# A minibinder against a GPW/gp25 family protein

The target is a GPW/gp25 family protein from Zymomonas mobilis, and the sequence used may represent a single domain of it. The binding site is largely a helical face of hydrophobic and polar side chains, bordered by strand and loop residues. An 87-residue minibinder meets it with its helices 3 and 4.

Target sequence: MTSFDRYTGQSISNDASICQSIGDIITTPVGSRVCRRDYGSLVPELLDQPLSARTQLLLYASTANAVSEWEPRVTLKTVNLTVDTTGKSVLAMQYSYKNQPKTGSLSLSLGNI

Starting binder: SSDDEEKEEAKKAIIEIGNELKDYSSAEDAVRKILKAVKKGNPQGAIEAIMELIDSLKDEMPPKEVKKIRKKLMDELIKWIIKKADN

Predicted complex (target, then binder):
Amino acid sequence: MTSFDRYTGQSISNDASICQSIGDIITTPVGSRVCRRDYGSLVPELLDQPLSARTQLLLYASTANAVSEWEPRVTLKTVNLTVDTTGKSVLAMQYSYKNQPKTGSLSLSLGNI
Amino acid sequence: SSDDEEKEEAKKAIIEIGNELKDYSSAEDAVRKILKAVKKGNPQGAIEAIMELIDSLKDEMPPKEVKKIRKKLMDELIKWIIKKADN
């Protein structure tokens, strides 16, 4: 089963296509696309705020909300925000496939804290 | 306090959704879990339970209806999280 990479046009697996889709959703600020202004997430906006327990909960809710809206092939199961040893925020996600007994995971480095 | 007020508003929204979903037997347990999490002041548990509800509804109703329910629940939960005292 084959999909296409949005940036290179090369064939990729459906698993990689889903990871790319989730990454695009999370990193695209809502309102930034001309033809689809509701596409994306509030995650980029939340990264401008101090990292607090409240901000972490908002990141969780915003990620779950956006993935549920724009990537129907999966269901988000968990979201954890961590800081790696270099100080970068890392959003770690686990999800299940809708029509398969299969799970996936994705970690996104979201830039500096 | 404003935390208690937003918590009560979230509980009202969850009960209202539960009533709207009374014909979907798979939703009852999930709605109960969401309400329990809010009553205990556990927003992370509420998010998890909401996502379980939404997952169960995707096979039972049109995507537009699922979106409506998700937005209603998540918007109220986010309001509650915003109003909680910062740590």

All structures and binding changes described here come from computation, not from laboratory measurement. Each step edits one binder residue and is compared with the parent, the best design up to that point.

## Helix 3 along the target's helical face

When introduced into the starting binder, p.Pro43Val is predicted to impair binding severely. Binder Pro43 rests against target Leu57, whereas the valine variant cannot be placed on the target with confidence. Both residues are nonpolar, so proline's compact ring or its hold on the backbone may be what matters.

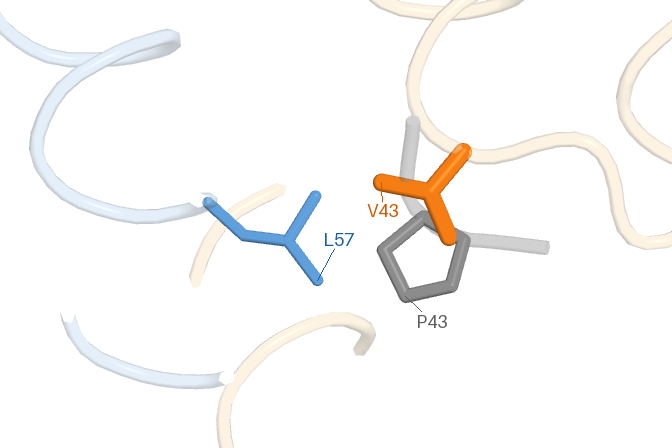
The p.Pro43Val edit beside target Leu57, with the old side chain gray, the new one orange and target residues blue. These views use one predicted model apiece and draw its polar contacts as dashes; the text follows the consensus of the predictions, so the two can differ.

Introduced into the parent, p.Met51Gln produces a large predicted loss in binding. Methionine lies against target Ala64 and Ser68, and with glutamine no reliable complex emerges. The two are similar in length, but an amide is probably costly to bury where a thioether sits comfortably.

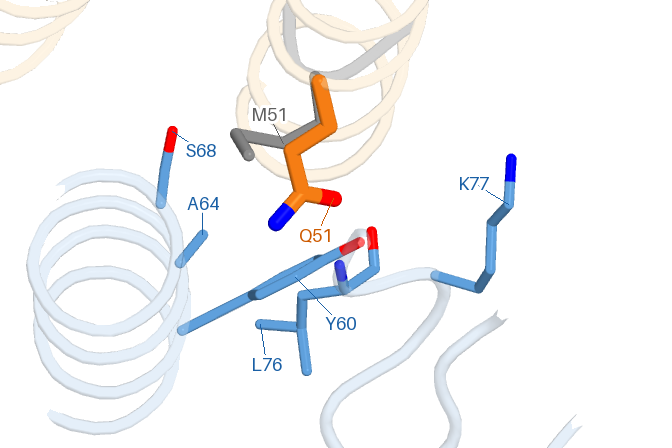
The p.Met51Gln variant laid onto the parent's pose, near target Tyr60, Ala64, Ser68 and Leu76.

Predicted binding after p.Ile47Ser deteriorates sharply. Isoleucine covers target Tyr60 and Ala61, and the variant's position on the target is uncertain. A small, polar serine would presumably leave this hydrophobic patch poorly filled.

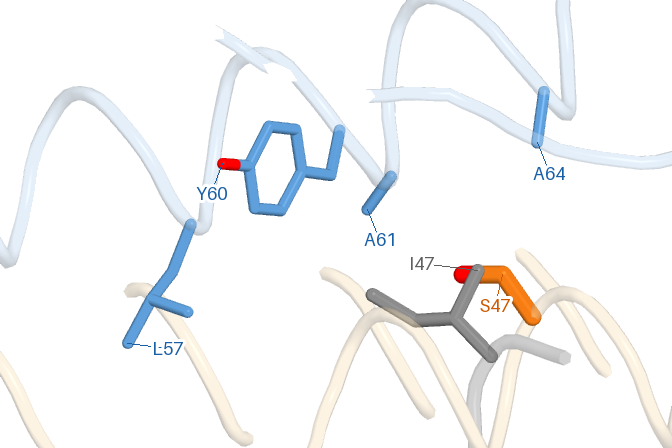
The p.Ile47Ser edit with target Leu57, Tyr60, Ala61 and Ala64.

At the same position, p.Ile47Leu also impairs predicted binding severely, and no dependable model replaces the packing against target Tyr60 and Ala61. Leucine matches isoleucine in size and hydrophobicity but branches one carbon farther out. The inference is that this patch selects for shape as well.

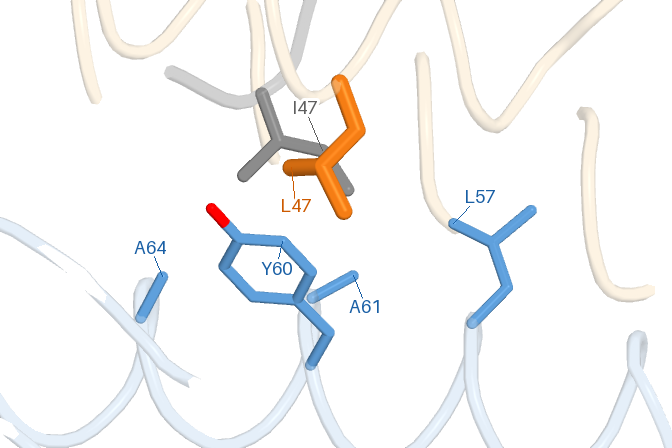
The p.Ile47Leu edit with target Leu57, Tyr60, Ala61 and Ala64.

Made in the parent, p.Ile54Ser produces a large loss in computed binding and leaves the binding mode unresolved. Isoleucine only grazes target Ser68, so direct contact hardly explains the result. It may instead support the binder's own helical packing.

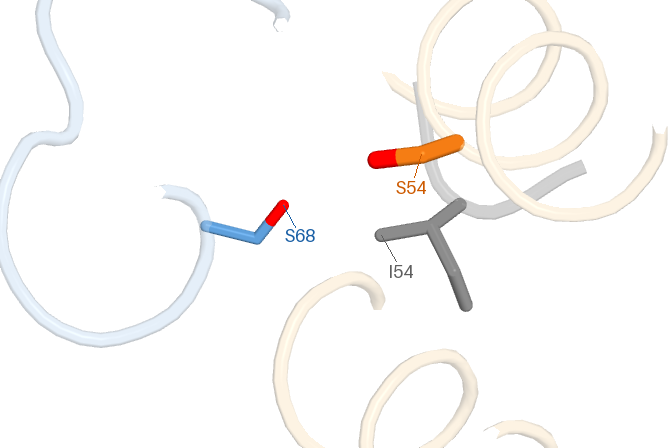
The p.Ile54Ser edit near target Ser68.

## Charged residues of helix 4

Binding after p.Asp86Glu is predicted to deteriorate greatly. Aspartate lies against target Arg54 and forms a salt bridge with it, while the glutamate variant finds no convincing placement. The charge is unchanged, so the extra methylene may put the carboxylate in a less suitable spot.

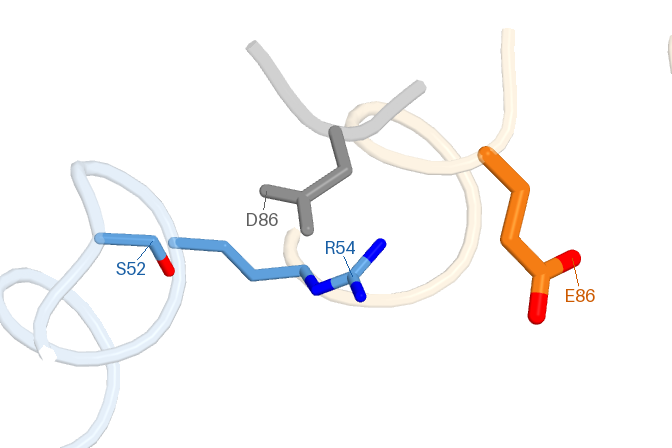
The p.Asp86Glu variant laid onto the parent's pose, near target Ser52 and Arg54.

When introduced into this binder, p.Arg70Leu is expected to impair binding severely. Arginine hydrogen-bonds to target Asn65 and both leans on and pairs in charge with target Glu69. Leucine can supply neither polar interaction, which plausibly explains why the modelled complex becomes unreliable.

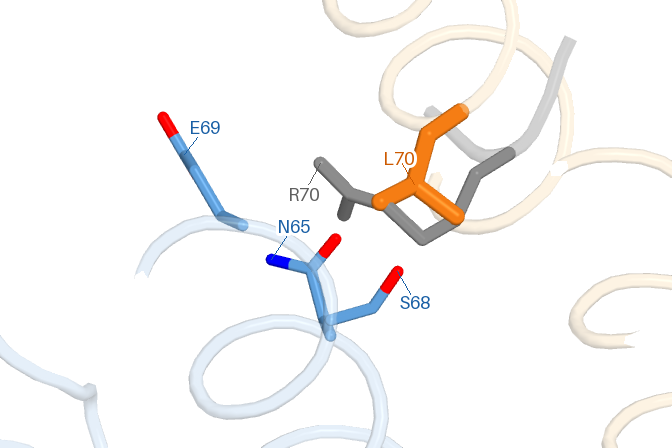
The p.Arg70Leu edit with target Asn65, Ser68 and Glu69.

## Helix 3 around target Leu57 and Tyr60

Introduced into the parent, p.Ile47Lys produces a large predicted loss, with no trustworthy arrangement of the two proteins. A flexible, charged chain replaces the branched hydrocarbon that covers target Tyr60 and Ala61. Taken with serine and leucine, this suggests a need for isoleucine's particular nonpolar shape.

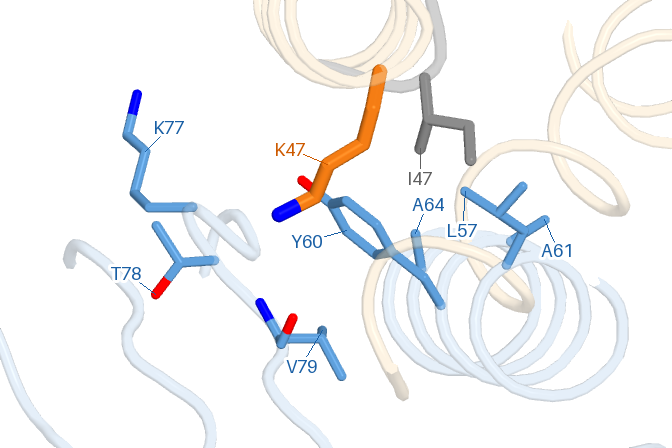
The p.Ile47Lys variant laid onto the parent's pose, near target Leu57, Tyr60, Ala61 and Ala64.

Computed binding after p.Glu48Lys deteriorates sharply. Glutamate lies along target Tyr60, and the lysine variant cannot be docked with any certainty. The reversed charge may be unwelcome near target Lys77, although the parent shows no salt bridge there.

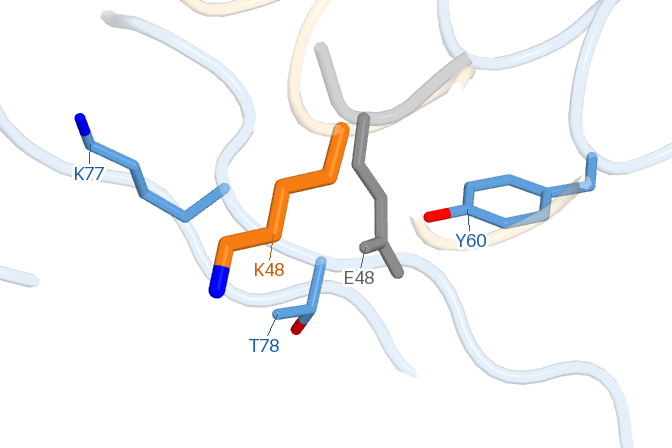
The p.Glu48Lys edit with target Tyr60, Lys77 and Thr78.

When placed in this binder, p.Pro43Ile is predicted to impair binding severely. As with valine, proline's contact with target Leu57 gives way to an uncertain complex. A larger branched hydrocarbon is no substitute either, again pointing to proline's own geometry.

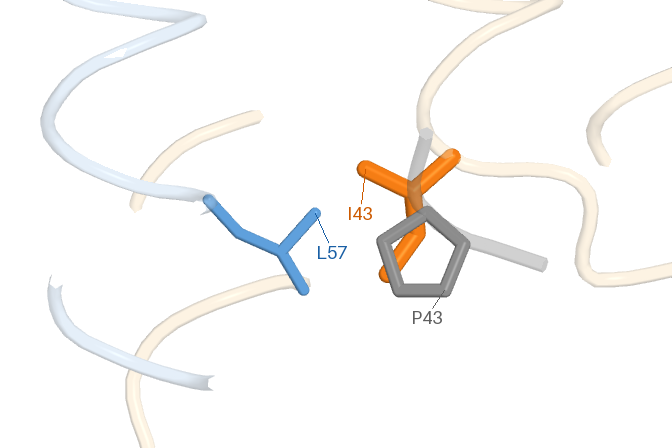
The p.Pro43Ile edit beside target Leu57.

In the parent, p.Glu48Asp produces a clear predicted loss, though a smaller one than lysine does, and the pose is again doubtful. Aspartate keeps the charge but has less reach toward target Tyr60 and is less suited to a helix. Both length and charge therefore seem to count here.

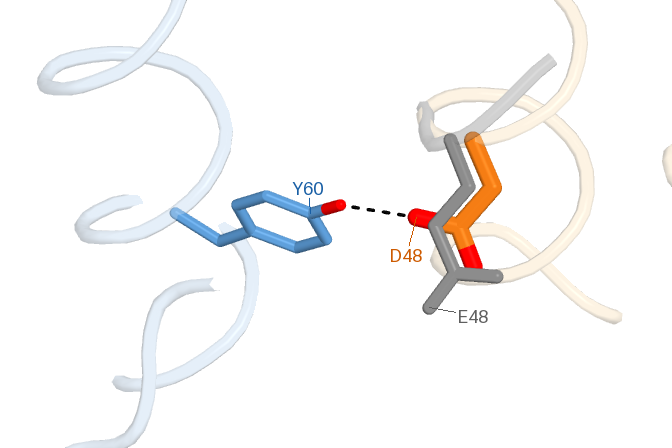
The p.Glu48Asp edit beside target Tyr60.

## Helix 4 from target Glu69 to Arg54

Predicted binding after p.Lys67Arg remains comparable. Lysine touches target Glu69 and forms a salt bridge with it; arginine keeps the contact without the bridge. Either long, basic side chain appears acceptable, and the starting design remains the parent.

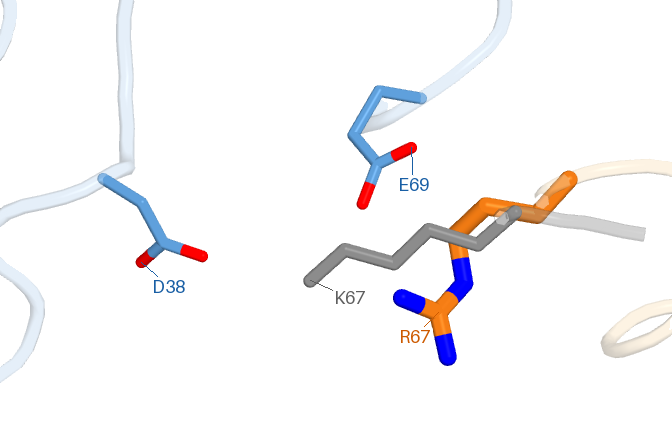
The p.Lys67Arg edit with target Asp38 and Glu69.

When introduced into this binder, p.Met74Phe is predicted to improve binding. Methionine only skims target Ala61, Ala64 and Asn65, whereas phenylalanine settles against them. The small alanines probably leave room that a broad ring fills better. Binder Met51 also gains contact with target Leu76, while binder Glu48 and Ile78 lose their packing on target Tyr60 and Ala61, respectively. This variant becomes the parent.

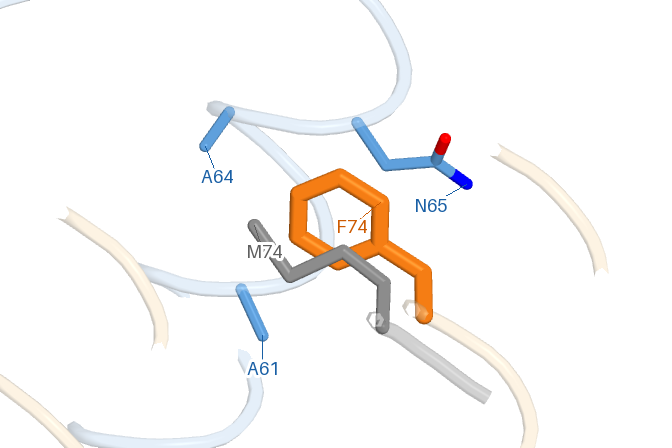
The p.Met74Phe edit with target Ala61, Ala64 and Asn65.

Introduced into the new parent, p.Lys84Leu produces a predicted gain in binding. In this parent the lysine has no persistent target contact. With leucine, a backbone hydrogen bond to target Arg54, also seen in the starting design, returns, as does the packing of binder Glu48 on target Tyr60. A backbone bond does not require leucine, so the benefit may be indirect, perhaps from removing a positive charge near the target's arginine. The edit is carried forward.

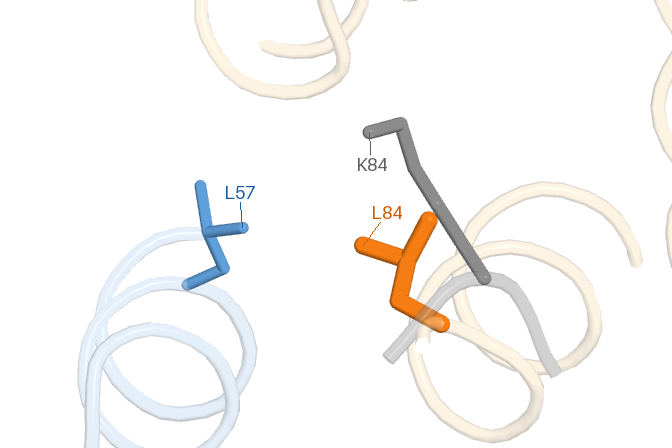
The p.Lys84Leu edit near target Leu57.

Computed binding after p.Ile82Arg improves. Isoleucine sits against target Leu58 and makes a backbone hydrogen bond to target Arg54. Arginine keeps the Leu58 contact and trades that bond for a salt bridge with target Glu45. Its hydrocarbon stem and charged tip seem suited to this mixed surface. Elsewhere, binder Asp55 exchanges its contacts with target Thr75 for a salt bridge with target Lys98, and binder Arg70 loses contact with target Ser68. The edit joins the parent.

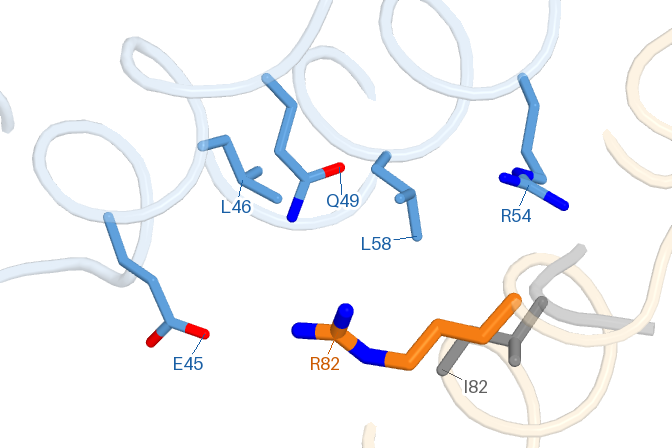
The p.Ile82Arg edit with target Glu45, Leu46, Gln49, Arg54 and Leu58.

## Helix 3 near target Ser68 and Lys98

When introduced into this binder, p.Lys58Arg improves predicted binding. Both side chains hold a positive charge close to target Lys98, but arginine adds a hydrogen bond to the backbone of target Ser68. Its longer reach and guanidinium group probably make this possible. Binder Arg70 also regains its contact with target Ser68, and the edit is kept.

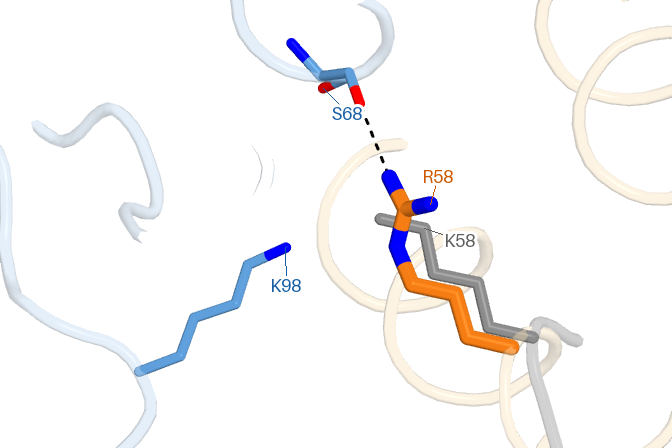
The p.Lys58Arg edit with target Ser68 and Lys98.

## The whole interface

The best design carries p.Lys58Arg + p.Met74Phe + p.Ile82Arg + p.Lys84Leu. Its interface is modelled with confidence, and it is predicted to bind far better than the starting binder.

Final binder: SSDDEEKEEAKKAIIEIGNELKDYSSAEDAVRKILKAVKKGNPQGAIEAIMELIDSLRDEMPPKEVKKIRKKLFDELIKWIRKLADN

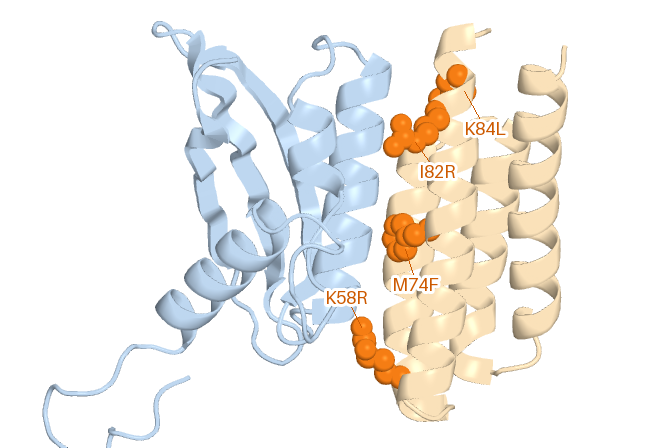
The final complex, with the target pale blue, the binder pale orange and the side chains that differ from the start as orange spheres.

Some contacts vary between models. In the final one, binder Arg82 shows the backbone bond to target Arg54 instead of the salt bridge with target Glu45, and binder Leu84 and Asp86 make no steady contact. Explanations at this end of helix 4 are therefore tentative.

The predictions favor a closely fitted nonpolar center. Binder Pro43 meets target Leu57, binder Ile47 covers target Tyr60 and Ala61, and binder Met51 lies across target Tyr60, Ala64 and Leu76. An aromatic ring at binder position 74 suits the space over target Ala61, Ala64 and Asn65, while binder Ile81 and the stem of Arg82 cover target Leu58.

Around that center, they favor long polar side chains: binder Glu48 hydrogen-bonded to target Tyr60, binder Arg58 reaching the backbone of target Ser68, and binder Arg70 engaging target Asn65 and Glu69. Either lysine or arginine serves at binder position 67, and leucine is preferred to lysine at 84.

They disfavor polar replacements at binder positions 47, 51 and 54, a reversed charge at 48 and leucine at 70. Even mild-looking swaps deserve caution, since valine or isoleucine at 43, leucine at 47, aspartate at 48 and glutamate at 86 all weaken predicted binding.